Client: A phenylalanine sits on a strand in the middle of the site, with a tryptophan on another strand nearby. The protein is a bacterial member of the DUF5131 family.

Target sequence: MKGRIDYLKKLDAPVRFLSCEPLLEDLGTLDLSDIDWVIVGGESGNRARKVEKDWILNIKSQCDASTGTALFFKQWGTWSADGVKRSAKENGCLLDGKEYHAYPTPRKIKP

Starting sequence of the 80-residue minibinder: QNLIVAVVALQLKDGSWYFFTVEFDEDDGLYYVYAKPTSKPLNKIDLDEDDFKKVEEIKVKTEEEADKIFFKMIDEYKKQ

Folding the sequences together gives this model.
């Protein structure tokens, strides 16, 4: 899993990104250098597994520490930050009152 | 389950974007290499769209084969 991140960094591509959805566990320490974009979100549906805010904050902290890595927090899904099950629309996409919907700037690739 | 999915996004000469990924399917034991188009600019893509149609899908038995195809597919699309 994490070895594929290292592999991705070696590609000469305009955007190299990680999709971490649904987020089902604390992903721990990631090396996000040379990763342009991280998308994260909780699971939706009647059988949705609960997401923990600290898992999202861990990813956000690492994106913040990494130059050029954009964070897109897509949605809470069925379980909100307060631990209450609602529709994904009701739970929304605010993390401590803010939207994190950043997009990467595509890098130029060598012909 | 694929907890972290690594993706490459590439813009073709016509301005369209293609997303390339490798996923492992535990049910059949195969690695799937996908290419999925979008007509929208990268900064306007609706990330809630679940219905991207794959325009290319290749299935192989090993991760090594999948990675080779992944690179080759990206290189081929770069020419377009």
């Amino acid at each position: 899993m994490k070895g594929r991140i290292d592999y991705l960094k070696k590609l000469d591509a305009p955007v190299r990104f990680l999709s971490c959805e649904p987020l089902l566990e604390d992903l721990g320490t990631l090396d996000l250098s040379d990763i342009d974009w991280v998308i994260v979100g909780g699971e939706s549906g009647n059988r949705a597994r609960k997401v923990e805010k600290d898992w999202i904050l861990n990813i956000k902290s690492q994106c913040d520490a990494s130059t050029g890595t954009a964070l897109f927090f897509k949605q809470w899904g069925t379980w909100s930050a307060d631990g209450v099950k609602r529709s994904a629309k009701e739970n929304g996409c605010l993390l401590d009152g803010k939207e994190y919907h950043a997009y990467p700037t595509p890098r130029k690739i060598k012909p | 389950q694929n907890l972290i999915v690594a993706v490459v996004a590439l813009q073709l000469k016509d301005g369209s974007w293609y997303f390339f990924t490798v996923e492992f399917d535990e049910d059949d034991g195969l690695y799937y290499v996908y290419a999925k188009p979008t007509s929208k600019p990268l900064n306007k893509i609706d990330l809630d769209e679940d219905d991207f149609k794959k325009v290319e899908e290749i299935k192989v038995k090993t991760e090594e084969e999948a990675d080779k195809i992944f690179f080759k597919m990206i290189d081929e699309y770069k020419k377009q």

How do they fit together?

Consultant: All the structures and binding effects we discuss are computed, with no measurement behind them. The binder's first strand pairs with the target strand carrying V15, S19 and that phenylalanine, F17. A binder helix lies against the target's R4, Y7 and L11, while a loop reaches its W37, K74 and Y103. We compare each variant with the reference, the best design so far.

Client: Would swapping the starting design for the L47M variant improve predicted binding?

Consultant: No, it's a lateral change. The binder's loop leucine nestles against target W37, I39, F72 and K74, and its backbone hydrogen-bonds to K74. Methionine keeps only I39 and picks up F17. The flexible chain may find enough alternative packing to compensate.

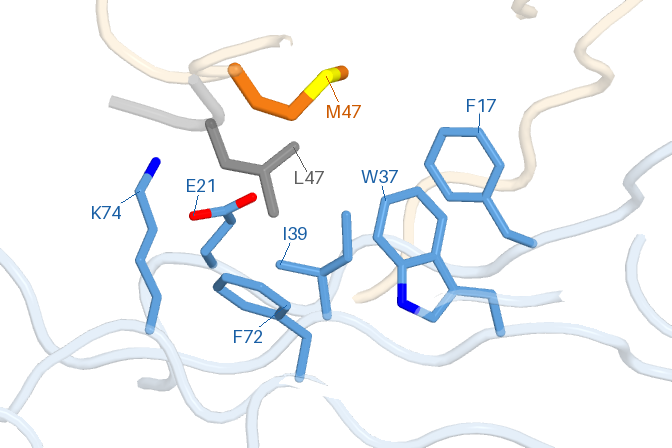
L47M near target F17, E21, W37, I39, F72 and K74, with the old side chain gray, the new one orange and target residues blue. Only one of the repeated predictions is pictured each time, with dashes for its possible hydrogen bonds; a bond that most other predictions lack is treated as absent in the text.

Client: Would you label A9N a gain, a loss or neutral?

Consultant: A predicted loss. A9, on the binder's first strand, packs against target V15 and pairs with its backbone. Asparagine loses that hydrogen bond and only grazes target A13, P14 and V15. A larger, polar side chain probably disturbs the close strand pairing, and new contacts near the binder's N-terminus don't make up for it.

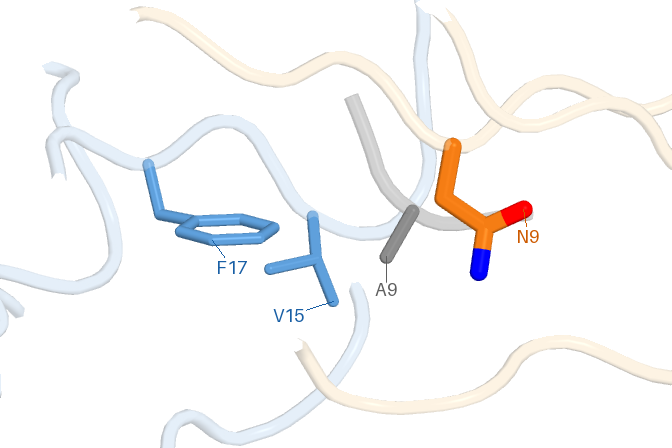
A9N beside target V15 and F17.

Client: Is L47V an upgrade?

Consultant: No, more of a sidegrade in the predictions. Valine reaches the same target residues as leucine, W37, I39, F72 and K74, though the loop's backbone bond to K74 goes. Together with the methionine result, that suggests this patch accepts several hydrophobic shapes.

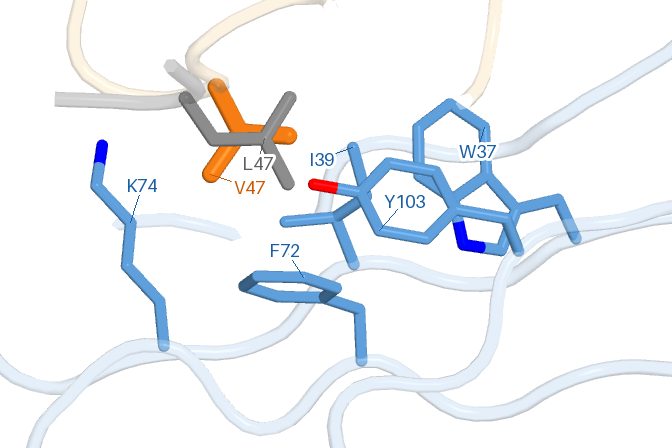
L47V with target W37, I39, F72, K74 and Y103.

Client: If I45V went into the binder, would the complex be more or less stable?

Consultant: More stable, as modelled. The loop isoleucine hardly reaches target Y103, whereas with valine the backbone hydrogen-bonds to it. The loop may settle a little differently, though a backbone bond needn't depend on the side chain. Binder A6 also loses touch with target R4. I45V becomes the reference.

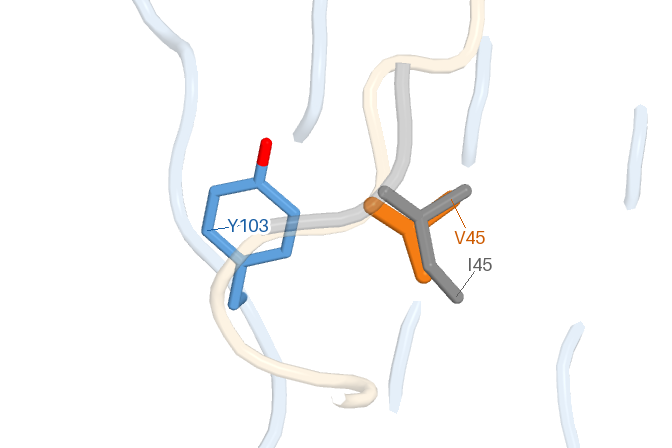
I45V next to target Y103.

Client: Relative to that reference, would Y31F raise or lower binding?

Consultant: Neither; predicted binding stays about the same. This position, on the binder's third strand, has no lasting contact with the target with either ring, so removing the hydroxyl takes nothing obvious from the interface.

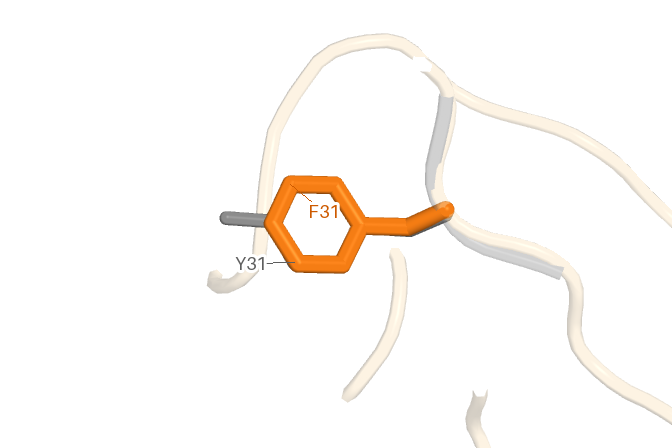
Y31F, with no target residue close enough to draw.

Client: Would switching to the E26D variant improve our hit?

Consultant: No, it's predicted to be a sideways move. The mutation shortens an acidic side chain in a binder loop while keeping its charge, and neither version engages the target consistently.

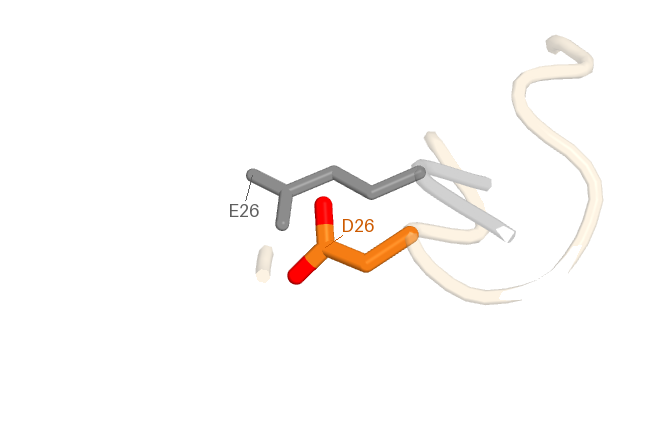
E26D, with no target residue in drawing range.

Client: How would you label A6V: gain, loss or neutral?

Consultant: A computed gain. In the reference, this first-strand alanine touches only target L8, while valine reaches both L8 and R4. Its branched side chain suits a strand and probably fills the space against the target's helix better. Elsewhere, binder F71 gains target K10, while binder W17 and V22 lose target P14 and R4, respectively. The reference is now A6V/I45V.

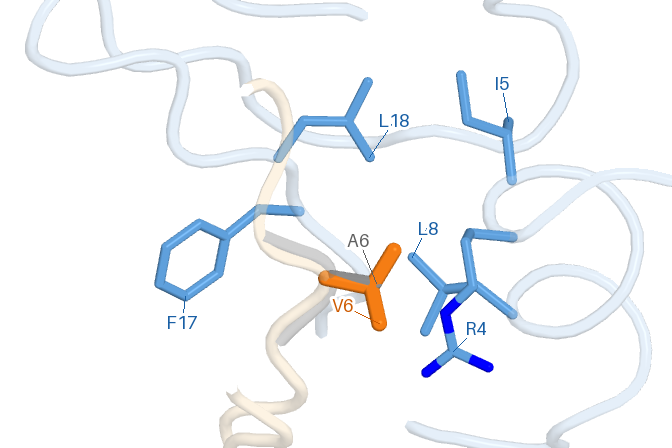
A6V among target R4, I5, L8, F17 and L18.

Client: Does V7G count as an upgrade?

Consultant: Yes, a predicted upgrade. The first-strand valine pairs with the backbone of target F17 and also presses on its ring. Glycine keeps the pairing but gives up the packing. Meanwhile, on the binder's second strand, T21 now meets F17, and F19 reaches target W37. Glycine usually destabilizes a strand, but here it plausibly makes room for the target's ring and lets the neighbouring strand close in. We carry A6V/V7G/I45V forward.

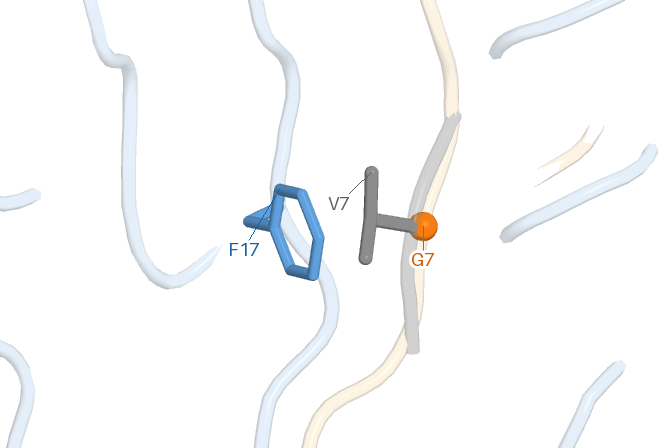
V7G facing target F17.

Client: With F19W, would the complex be more or less stable?

Consultant: Less stable, according to the predictions. The binder's second-strand phenylalanine lies against target F17 and W37, and tryptophan touches both as well, so the contacts don't explain the drop. The larger ring may simply fit less comfortably between them.

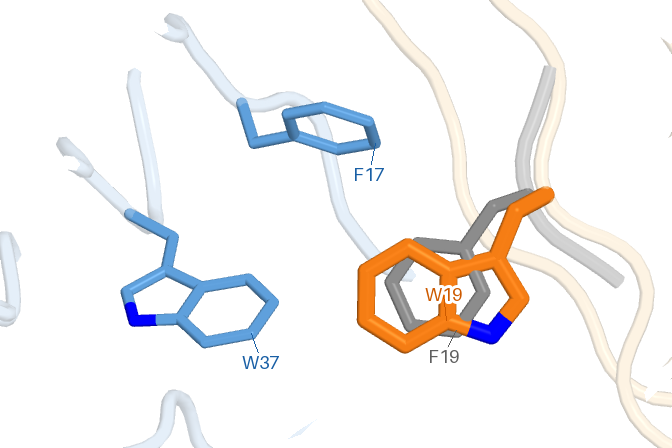
F19W with target F17 and W37.

Client: Would you expect E63Q to raise or lower binding?

Consultant: Neither; I'd expect little change. E63, on the binder's helix, forms a salt bridge with target R4. Glutamine still rests against the arginine but has no charge to pair with it. Binder D67 also bridges to R4, which may be why this acid is dispensable.

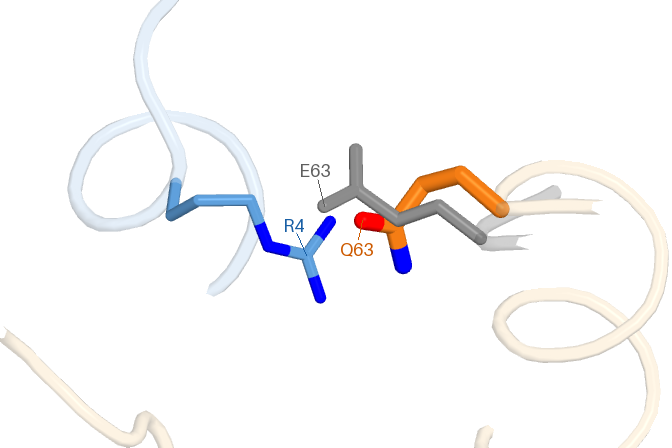
E63Q beside target R4.

Client: Would trading the reference for the V45I variant be an improvement?

Consultant: No, the predictions make it a lateral change. This restores the original loop isoleucine, yet the backbone bond to target Y103 survives. So that bond doesn't require valine, and the earlier benefit of I45V isn't evident in this background. The reference keeps V45.

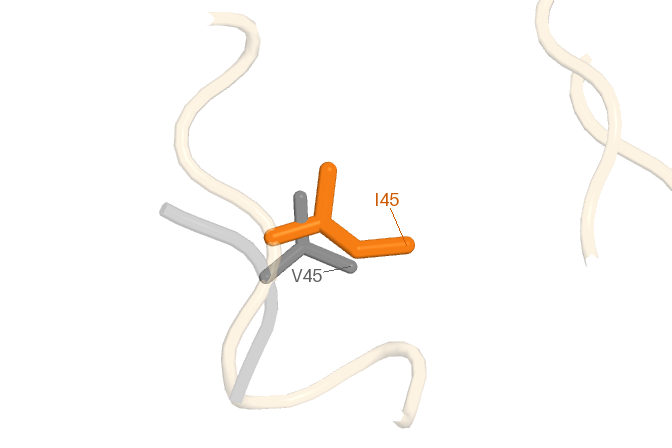
V45I, with no target residue near enough to show.

Client: Is L3M a gain, a loss or neutral for binding?

Consultant: Neutral, as computed. The leucine, just ahead of the binder's first strand, leans on target M1 and E25. Methionine leaves both and merely brushes target S19. Packing at this end of the interface seems to contribute little.

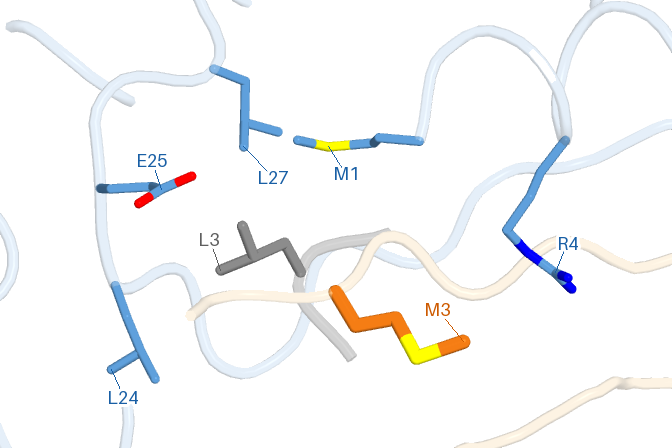
L3M with target M1, R4, L24, E25 and L27.

Client: Would V8E be an upgrade?

Consultant: No, a large predicted downgrade. The first-strand valine packs against target A13, and glutamate extends to target L8 and L11 as well. It touches more, but those neighbours are all nonpolar. The likely cost is burying a charge where it sheds water and finds no partner.

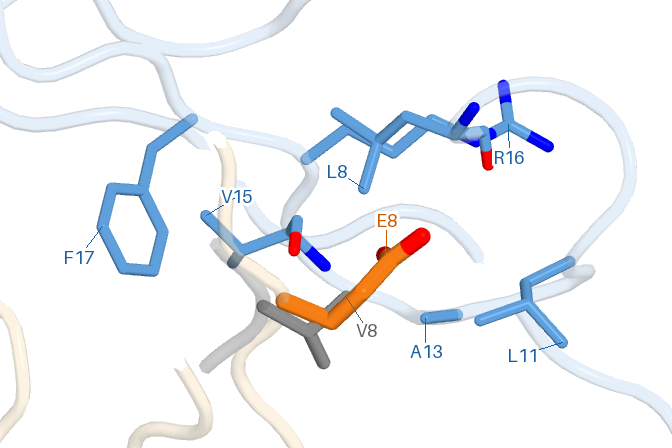
V8E among target L8, L11, A13, V15, R16 and F17.

Client: Would F20Y leave the complex more or less stable?

Consultant: Much less stable in the model. On the binder's second strand, either ring only skims target F17, so direct contact doesn't account for it. Elsewhere, binder K78 loses its hydrogen bond to the backbone of target D12, while binder Y77 comes against target P14 and I109. The added hydroxyl may disturb the binder's own packing and shift its helix.

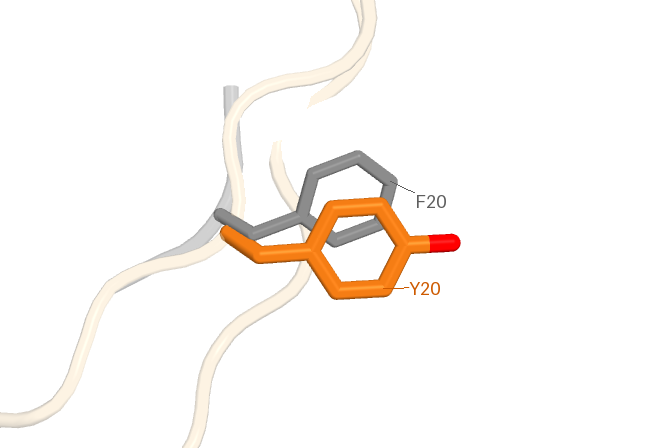
F20Y, with no target residue close enough to appear.

Client: Is F19I likely to raise or lower binding?

Consultant: Lower it sharply, the predictions say. Phenylalanine at this second-strand position spans target F17 and W37, but isoleucine reaches only F17. Binder L47 also loses its backbone bond to target K74. Since tryptophan fares poorly too, this spot appears to need a flat ring of about phenylalanine's size.

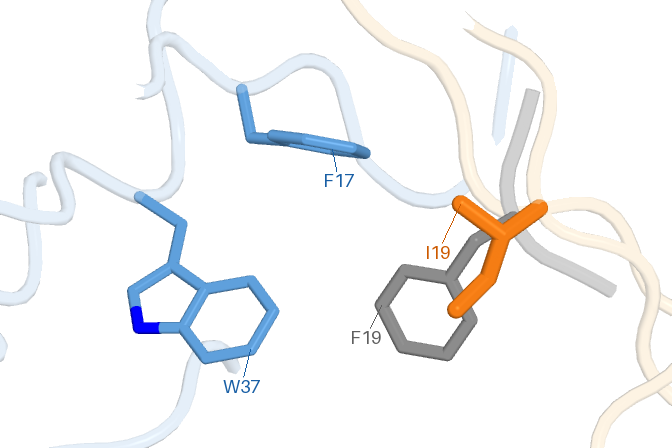
F19I near target F17 and W37.

Client: Would replacing the reference with the N43L variant improve our hit?

Consultant: No, it's a large predicted setback. The binder's loop asparagine rests on target Y103, and so does leucine, so the contacts offer no explanation. Asparagine can support turn geometries that leucine handles poorly, and the loop may depend on that.

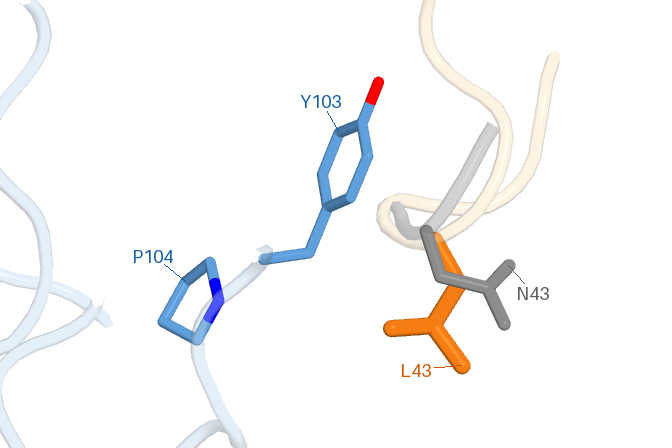
N43L beside target Y103 and P104.

Client: Which design comes out best overall?

Consultant: A6V/V7G/I45V, which is predicted to bind far better than the starting design, with a confidently modelled interface.

Its sequence: QNLIVVGVALQLKDGSWYFFTVEFDEDDGLYYVYAKPTSKPLNKVDLDEDDFKKVEEIKVKTEEEADKIFFKMIDEYKKQ

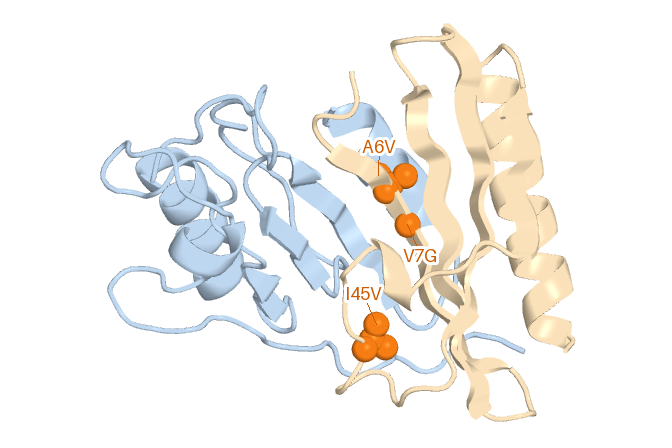
The final complex, with the target pale blue, the binder pale orange and the side chains that differ from the start as orange spheres.

Client: So what does this target want from a binder?

Consultant: The predictions favor a strand whose positions 5, 7 and 9 pair with the backbone of target S19, F17 and V15. Along it, they favor valine at 6 against target R4 and L8, glycine at 7 opposite F17, a nonpolar residue at 8 and a small one at 9. Phenylalanine at binder position 19 is the best fit tried for target F17 and W37.

Around that core, the binder's helix covers target Y7 and L11 with F70 and F71 and offers acids to R4, although the charge at 63 is optional. In the loop, the predictions favor keeping N43 against target Y103, while valine or isoleucine serves at 45 in the final design, and leucine, methionine or valine at 47. Conservative mutations at binder positions 3, 26 and 31 make little computed difference.

The mutations they disfavor are a charge at 8, a larger polar side chain at 9, tryptophan or isoleucine at 19, tyrosine for the phenylalanine at 20, and leucine at 43. Several of these keep or even add contacts, so the target appears to reward matching shape and polarity more than extra contact.